# Side-chain swaps in a minibinder against a Glaesserella phosphotransferase

The binder covered a largely hydrophobic surface of a phosphotransferase family protein from Glaesserella: an exposed strand edge, the helices beside it and the neighbouring loops. Every structure and outcome here came from computer prediction, and binding was never measured.

Target sequence: MVSKVIYANKTSALLAWLDGQTPSHFSQPLLEKLADQLACLHRFDWQAVRSTTKLTTLNLAERCQFLWQNLPLETQNSLNFTPPFQQISPYQQAICHHDIHLANLVEQDEKLFLIDWEYAAISDPALELALLFHNNPLSAEQKAFFLARYFAKSGFDPTACVAKMVEYQPEIEKLNRLWFRLSHFFDTIFQT

Starting minibinder, 63 residues: MRKRTFELPKGYRAVVYSDDDDDDDDFFDDDDGSVYYVELYLPDGDSISIVLSFAFLDLFRFR

Backbone model:
Amino acid sequence: MVSKVIYANKTSALLAWLDGQTPSHFSQPLLEKLADQLACLHRFDWQAVRSTTKLTTLNLAERCQFLWQNLPLETQNSLNFTPPFQQISPYQQAICHHDIHLANLVEQDEKLFLIDWEYAAISDPALELALLFHNNPLSAEQKAFFLARYFAKSGFDPTACVAKMVEYQPEIEKLNRLWFRLSHFFDTIFQT
Amino acid sequence: MRKRTFELPKGYRAVVYSDDDDDDDDFFDDDDGSVYYVELYLPDGDSISIVLSFAFLDLFRFR
């Protein structure tokens, strides 16, 4: 029997070490585990353990401003929006991952592992949920199932959180367009 | 595999596992691209399973 080849990619090495696998789609069992994990993460009292964490606070408007100012002038002028970006007061603060998609999930033995925390920060759980729903192909039924389980586990107020998710949505759309334009700009430059 | 438990304030704790690269001098080492499995425990026993590279250990500062 030939031993598995260990790749230099950290994700591939992790999968071999954990004997786990990245899920291929959002099944109902996966949504259950993810809702439970996010509810647990967002209940983690980061202020009680502040001396043991160095996470910064994310402000969505400031993040959009940072991305916008790093675009070339012509790209800035081609967008149908400009600064200032809308400040949205968080309804809650928690540790948030901010980059949840199938490639950042690993399943092993009924456990779900969240990987690739490079965008993690202290921010609003409503922003995390809005990003999750914006960036992943979930049906309305899947979103409703996920939220029902998330709120049952976390104990957060569904009405307040969902209202805040709606406030974030237009700014998330700007964030994604800004990120897409920045990535496209760099790809175009390096292809010449 | 190497394991360390960190007791945190107010009944929180973290159990950190490193990959199998054997650096005997320090559990946290930035010279080999190590990855760390972390189980974060809430006081009620619920937990979160996360994986961190060395570059992101400061997010949680277990040292």

Each trial altered the baseline, meaning the best design up to that point. All swaps were in the binder.

## Trial 1: V51->K

V51->K lowered predicted affinity, and the baseline stood. On the binder's fourth strand, V51 had paired its backbone with target L114 and packed against L14, F113 and I115. Lysine kept most of this and hydrogen-bonded to target Q108, but lost L14, while binder M1 and Y37 left target W17. A charge probably suited this greasy patch poorly.

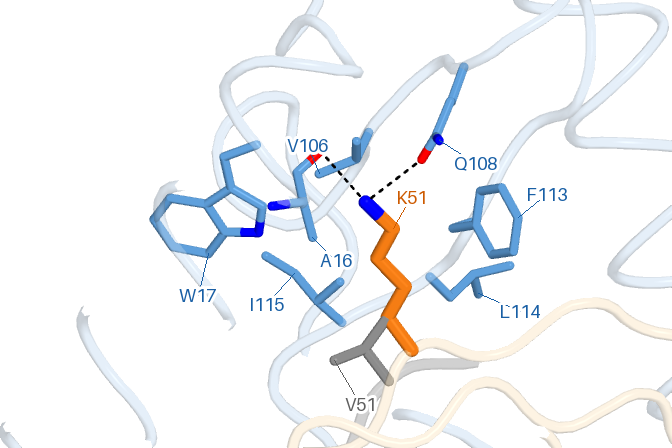
V51->K near target F113, L114, I115 and Q108, with the old side chain gray, the new one orange and target residues blue. The close-ups each come from a single predicted structure, whose polar contacts are dashed; the description keeps to bonds found in a majority of the models.

## Trial 2: I48->V

With I48->V the design ranked higher and became the baseline. Both side chains, also on the fourth strand, lay against Q37, C40 and L41 of a target helix. The unchanged contacts did not explain the gain, though the smaller valine may have fitted more comfortably.

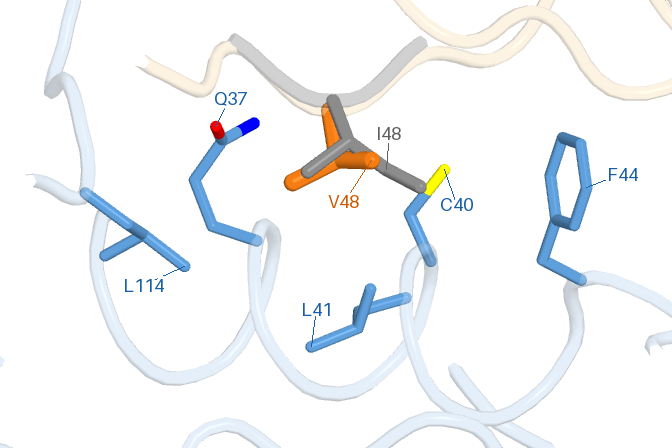
I48->V beside target Q37, C40, L41 and F44.

## Trial 3: S49->L

S49->L weakened predicted binding and was dropped. Leucine preserved serine's backbone hydrogen bonds to target Q37 and L114 and its contact with F113, and also reached K111 and L112. Extra contact brought no benefit, perhaps because the bulk crowded the paired strands.

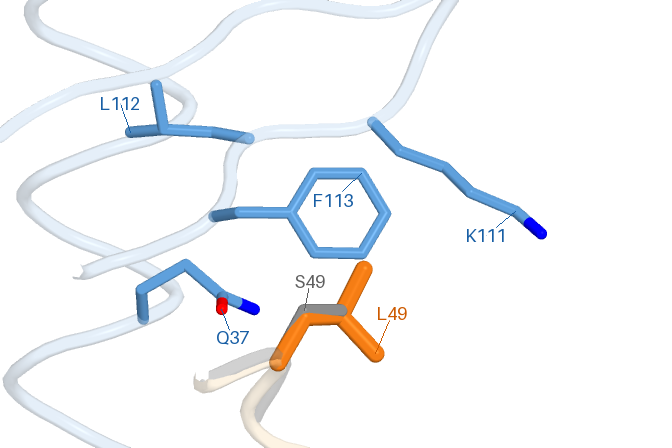
S49->L with target Q37, K111, L112 and F113.

## Trial 4: I50->Y

The I50->Y variant ranked far lower and was discarded. Isoleucine had rested against target W117 from the fourth strand. The variant could not be placed reliably on the target, so its contacts were unknown; the long, polar-tipped ring may have lacked room.

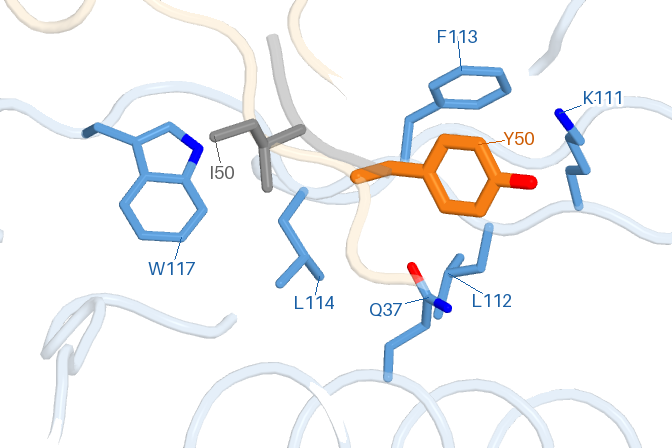
I50->Y, laid onto the earlier design's pose, near target F113, L114 and W117.

## Trial 5: V35->F and R61->W

Together, V35->F and R61->W raised predicted affinity, and both entered the baseline. On the third strand, V35 had only grazed target L14, whereas phenylalanine met K10, L14 and W17. In the terminal loop, R61 had hydrogen-bonded to target S51 and T52 but sat near the like charge of K54. Tryptophan gave up those bonds, removed the charge and lay against target F44, V49, T52, T53 and I95. Either swap could have supplied the gain.

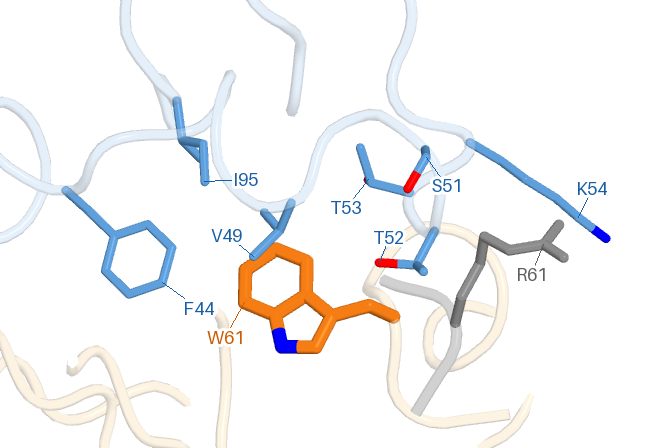
R61->W among target F44, V49, T52, K54 and I95.

## Trial 6: L52->F

After L52->F, the binder was predicted to bind more weakly, so leucine stayed. This fourth-strand leucine had packed against target W117, which phenylalanine scarcely reached, and binder L59 lost target K54. The rigid ring apparently matched the surface less well.

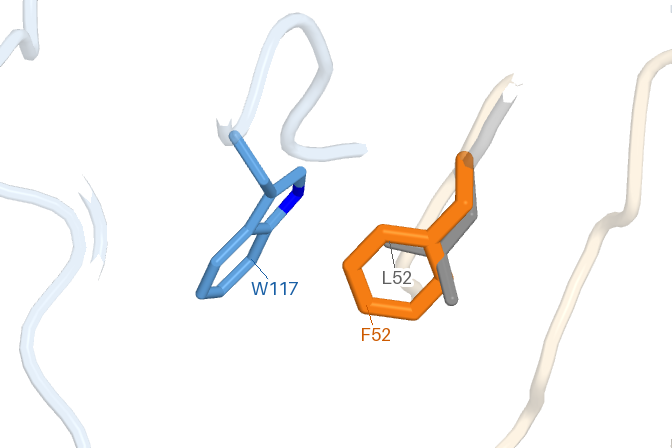
L52->F next to target W117.

## Trial 7: L8->K and K10->R

Predicted affinity fell with L8->K and K10->R, and neither was kept. Position 8, on the first strand, still touched target V49, and position 10, in the following loop, still formed a salt bridge with target D45. Binder D46 lost target C40. Lysine beside a hydrophobic valine was a plausible cost, but the swaps were not separated.

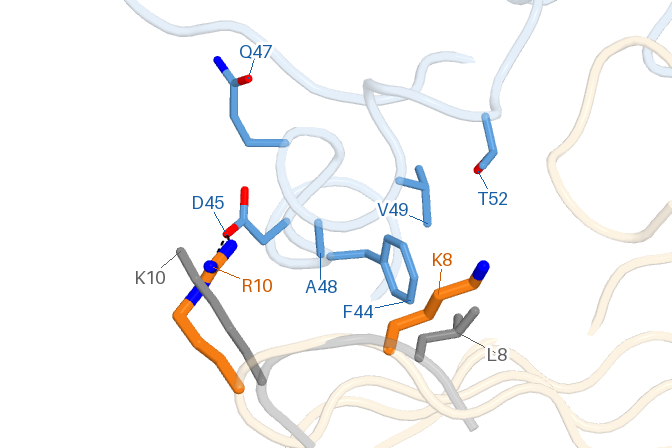
L8->K and K10->R near target D45, A48 and V49.

## Trial 8: W61->Y

W61->Y left predicted binding about the same, and the baseline retained tryptophan. Tyrosine lost target F44, V49, T53 and I95, kept T52, and gained K54 and a backbone hydrogen bond with T52. This loop position seemed to accept different aromatic arrangements.

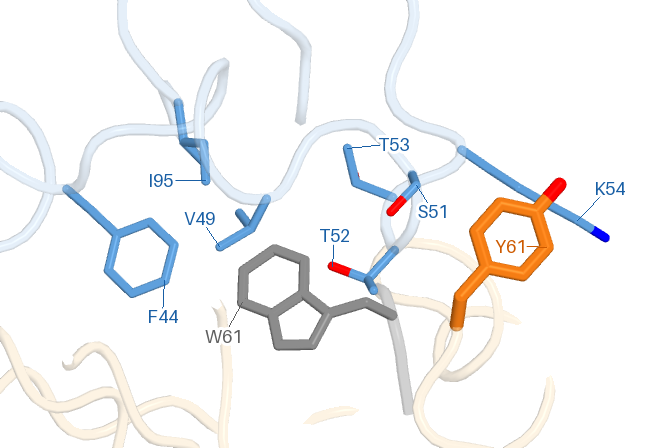
W61->Y with target F44, V49, T52, K54 and I95.

## Trial 9: L8->M and F35->I

The pair L8->M and F35->I ranked level with the baseline and was not adopted. Methionine added target F44 to the V49 contact, while isoleucine held L14 and W17 but lost target K10. Both hydrophobic replacements may have been tolerated, or their effects may have cancelled.

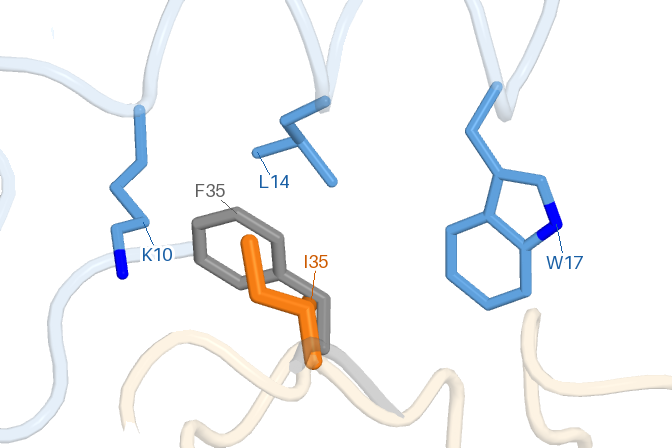
F35->I against target K10, L14 and W17.

## Trial 10: F56->R

Predicted affinity hardly moved with F56->R, so the baseline was unchanged. From the binder's helix, phenylalanine had leaned on target E118. Arginine hydrogen-bonded to that residue's backbone and lay against W117, apparently an even trade.

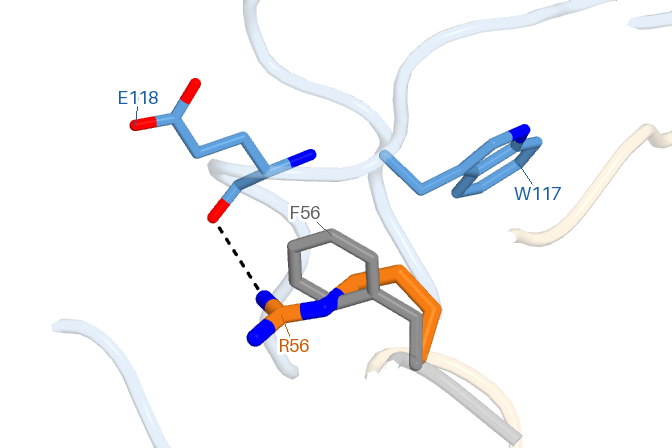
F56->R beside target W117 and E118.

## Trial 11: S47->L

S47->L ranked lower and was set aside. The backbone hydrogen bond from this fourth-strand position to target Q37 survived, but leucine added no packing. Binder Y37 and E39 lost their polar links to target K111, and L42 lost target F44, suggesting an indirect cost despite a new salt bridge from binder D58 to target K54.

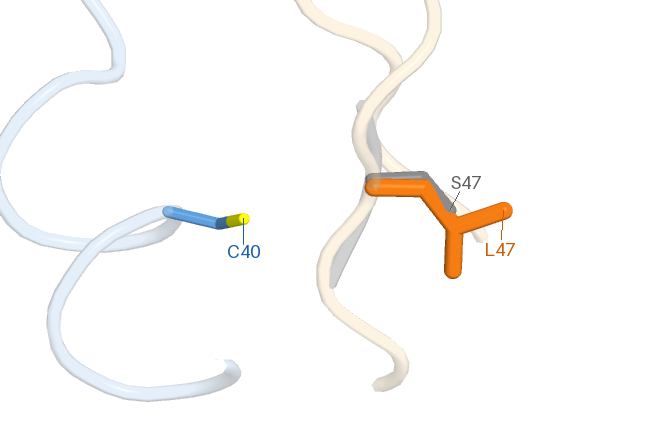
S47->L near target C40.

## Trial 12: L8->E and L40->V

Predicted binding was far weaker with L8->E and L40->V, and both were rejected. Glutamate kept target V49 and formed a salt bridge with R50; valine, on the third strand, still touched target F44. However, binder V48 lost target L41, and L59 lost its backbone bond with target K54. The hydrophobic packing may have loosened, though neither swap could be blamed individually.

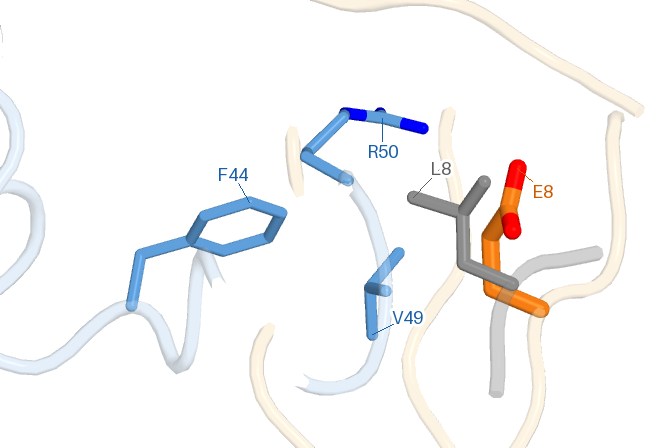
L8->E with target F44, V49 and R50.

## Trial 13: V48->K

V48->K ranked far below the baseline and went no further. Valine had nestled against target Q37, C40 and L41, but the lysine variant gave no trustworthy model of the complex. A long, charged side chain was probably hard to bury there.

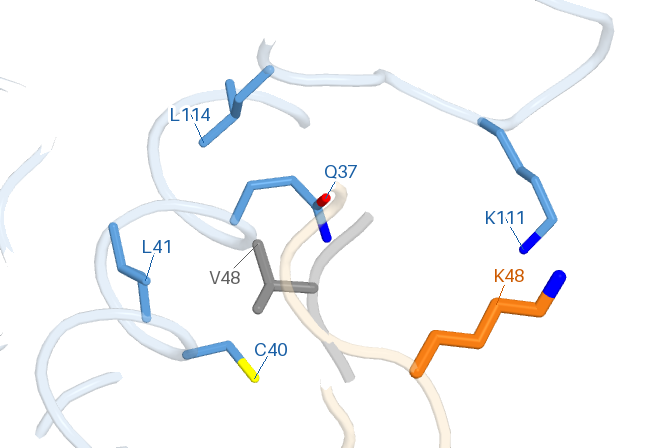
V48->K, laid onto the earlier design's pose, near target Q37, C40 and L41.

## Trial 14: Y37->R

Y37->R made little difference to predicted affinity and was not carried forward. On the third strand, tyrosine had touched target W17 and F113 and hydrogen-bonded to K111. Arginine kept only the F113 packing and brought a positive charge near K111. The contacts did not explain why this was tolerated.

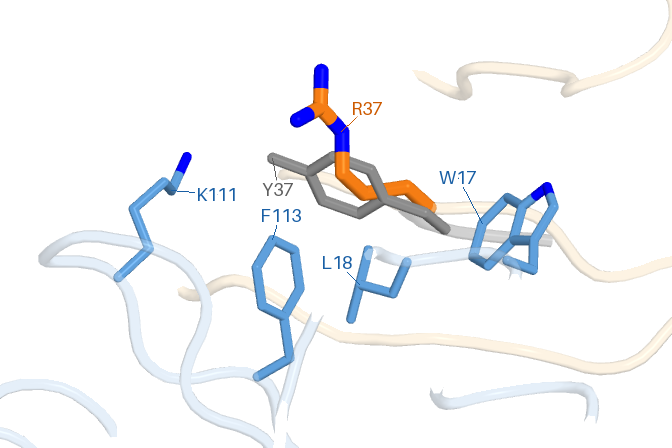
Y37->R among target W17, L18, K111 and F113.

## Trial 15: F60->D

With F60->D, predicted affinity was lower, so phenylalanine remained. From the terminal loop, its ring had packed against target L55 and W117, whereas aspartate merely brushed T52. Neighbouring binder L59 also lost backbone bonds to target T53 and K54. The hydrophobic ring may have helped seat this segment.

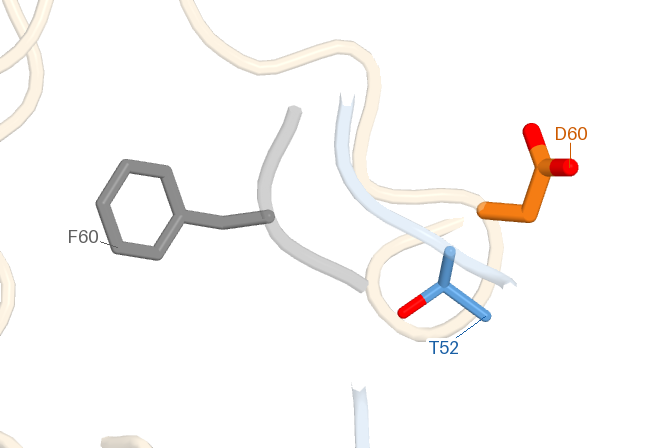
F60->D near target T52, with the old binder laid onto the new pose.

## Trial 16: L8->H

The L8->H variant was predicted to bind more tightly and became the baseline. Histidine exchanged leucine's contact with target V49 for packing on A48 and a hydrogen bond to its backbone. Binder Y12 took up target V49 and binder Y17 met target W17, although S47 and S49 lost backbone bonds to target Q37. A ring able to both pack and hydrogen-bond plausibly suited this helix end.

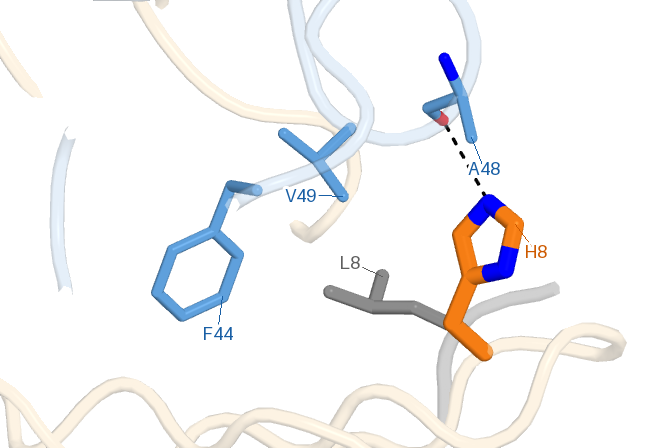
L8->H beside target F44, A48 and V49.

## Trial 17: W61->G

Predicted affinity fell steeply with W61->G, and tryptophan was kept. In this baseline it had packed against target V49 and shared a backbone hydrogen bond with it. Glycine offered only a backbone bond to R50, and binder K10 and Y12 lost their polar links to target D45. Removing the side chain probably left the loop poorly anchored.

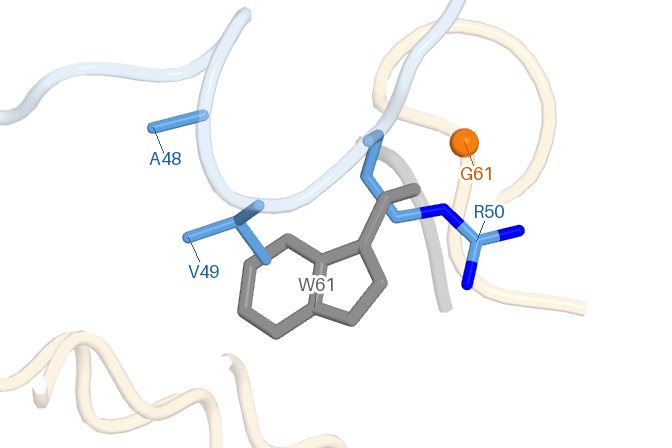
W61->G near target A48, V49 and R50.

## The resulting design

The best design came from trial 16 and carried L8->H, V35->F, I48->V and R61->W. It ranked far higher than the start, with a confidently predicted interface.

Final sequence: MRKRTFEHPKGYRAVVYSDDDDDDDDFFDDDDGSFYYVELYLPDGDSVSIVLSFAFLDLFWFR

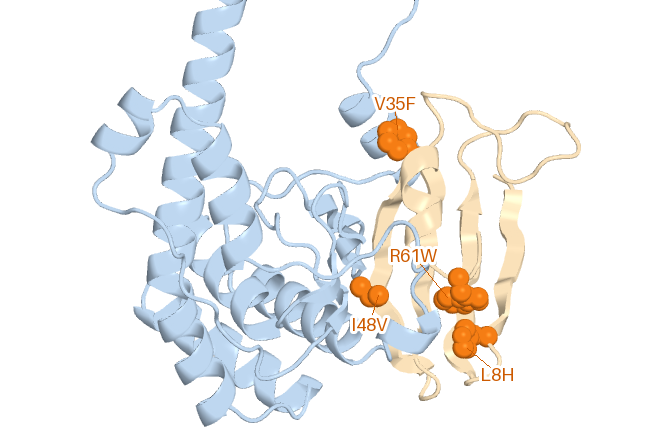
The whole final complex, with the target pale blue, the binder pale orange and side chains that differ from the start as orange spheres.

## What this target wants from a binder

The predictions favored a binder strand paired with target L114 through positions 49 and 51, carrying modest, uncharged side chains. Valine suited 48, against target C40 and L41, and 51, against L14, F113 and I115. Aliphatic residues suited 50 and 52, against target W117, and serine outranked leucine at 47 and 49.

Around that strand, the models favored histidine at 8, phenylalanine over aspartate at 60, and an aromatic at 61. A sizeable hydrophobe at 35 covered target L14 and W17, though its benefit was never isolated. Salt bridges joined binder K10 to target D45, E39 to K111, and D44 and D46 to R43, while positions 37 and 56 tolerated arginine.

The predictions argued against lysine at 48 or 51, larger rings at 50 or 52, and glycine at 61. Charged residues at 8 also fared poorly, but were tried only alongside other swaps.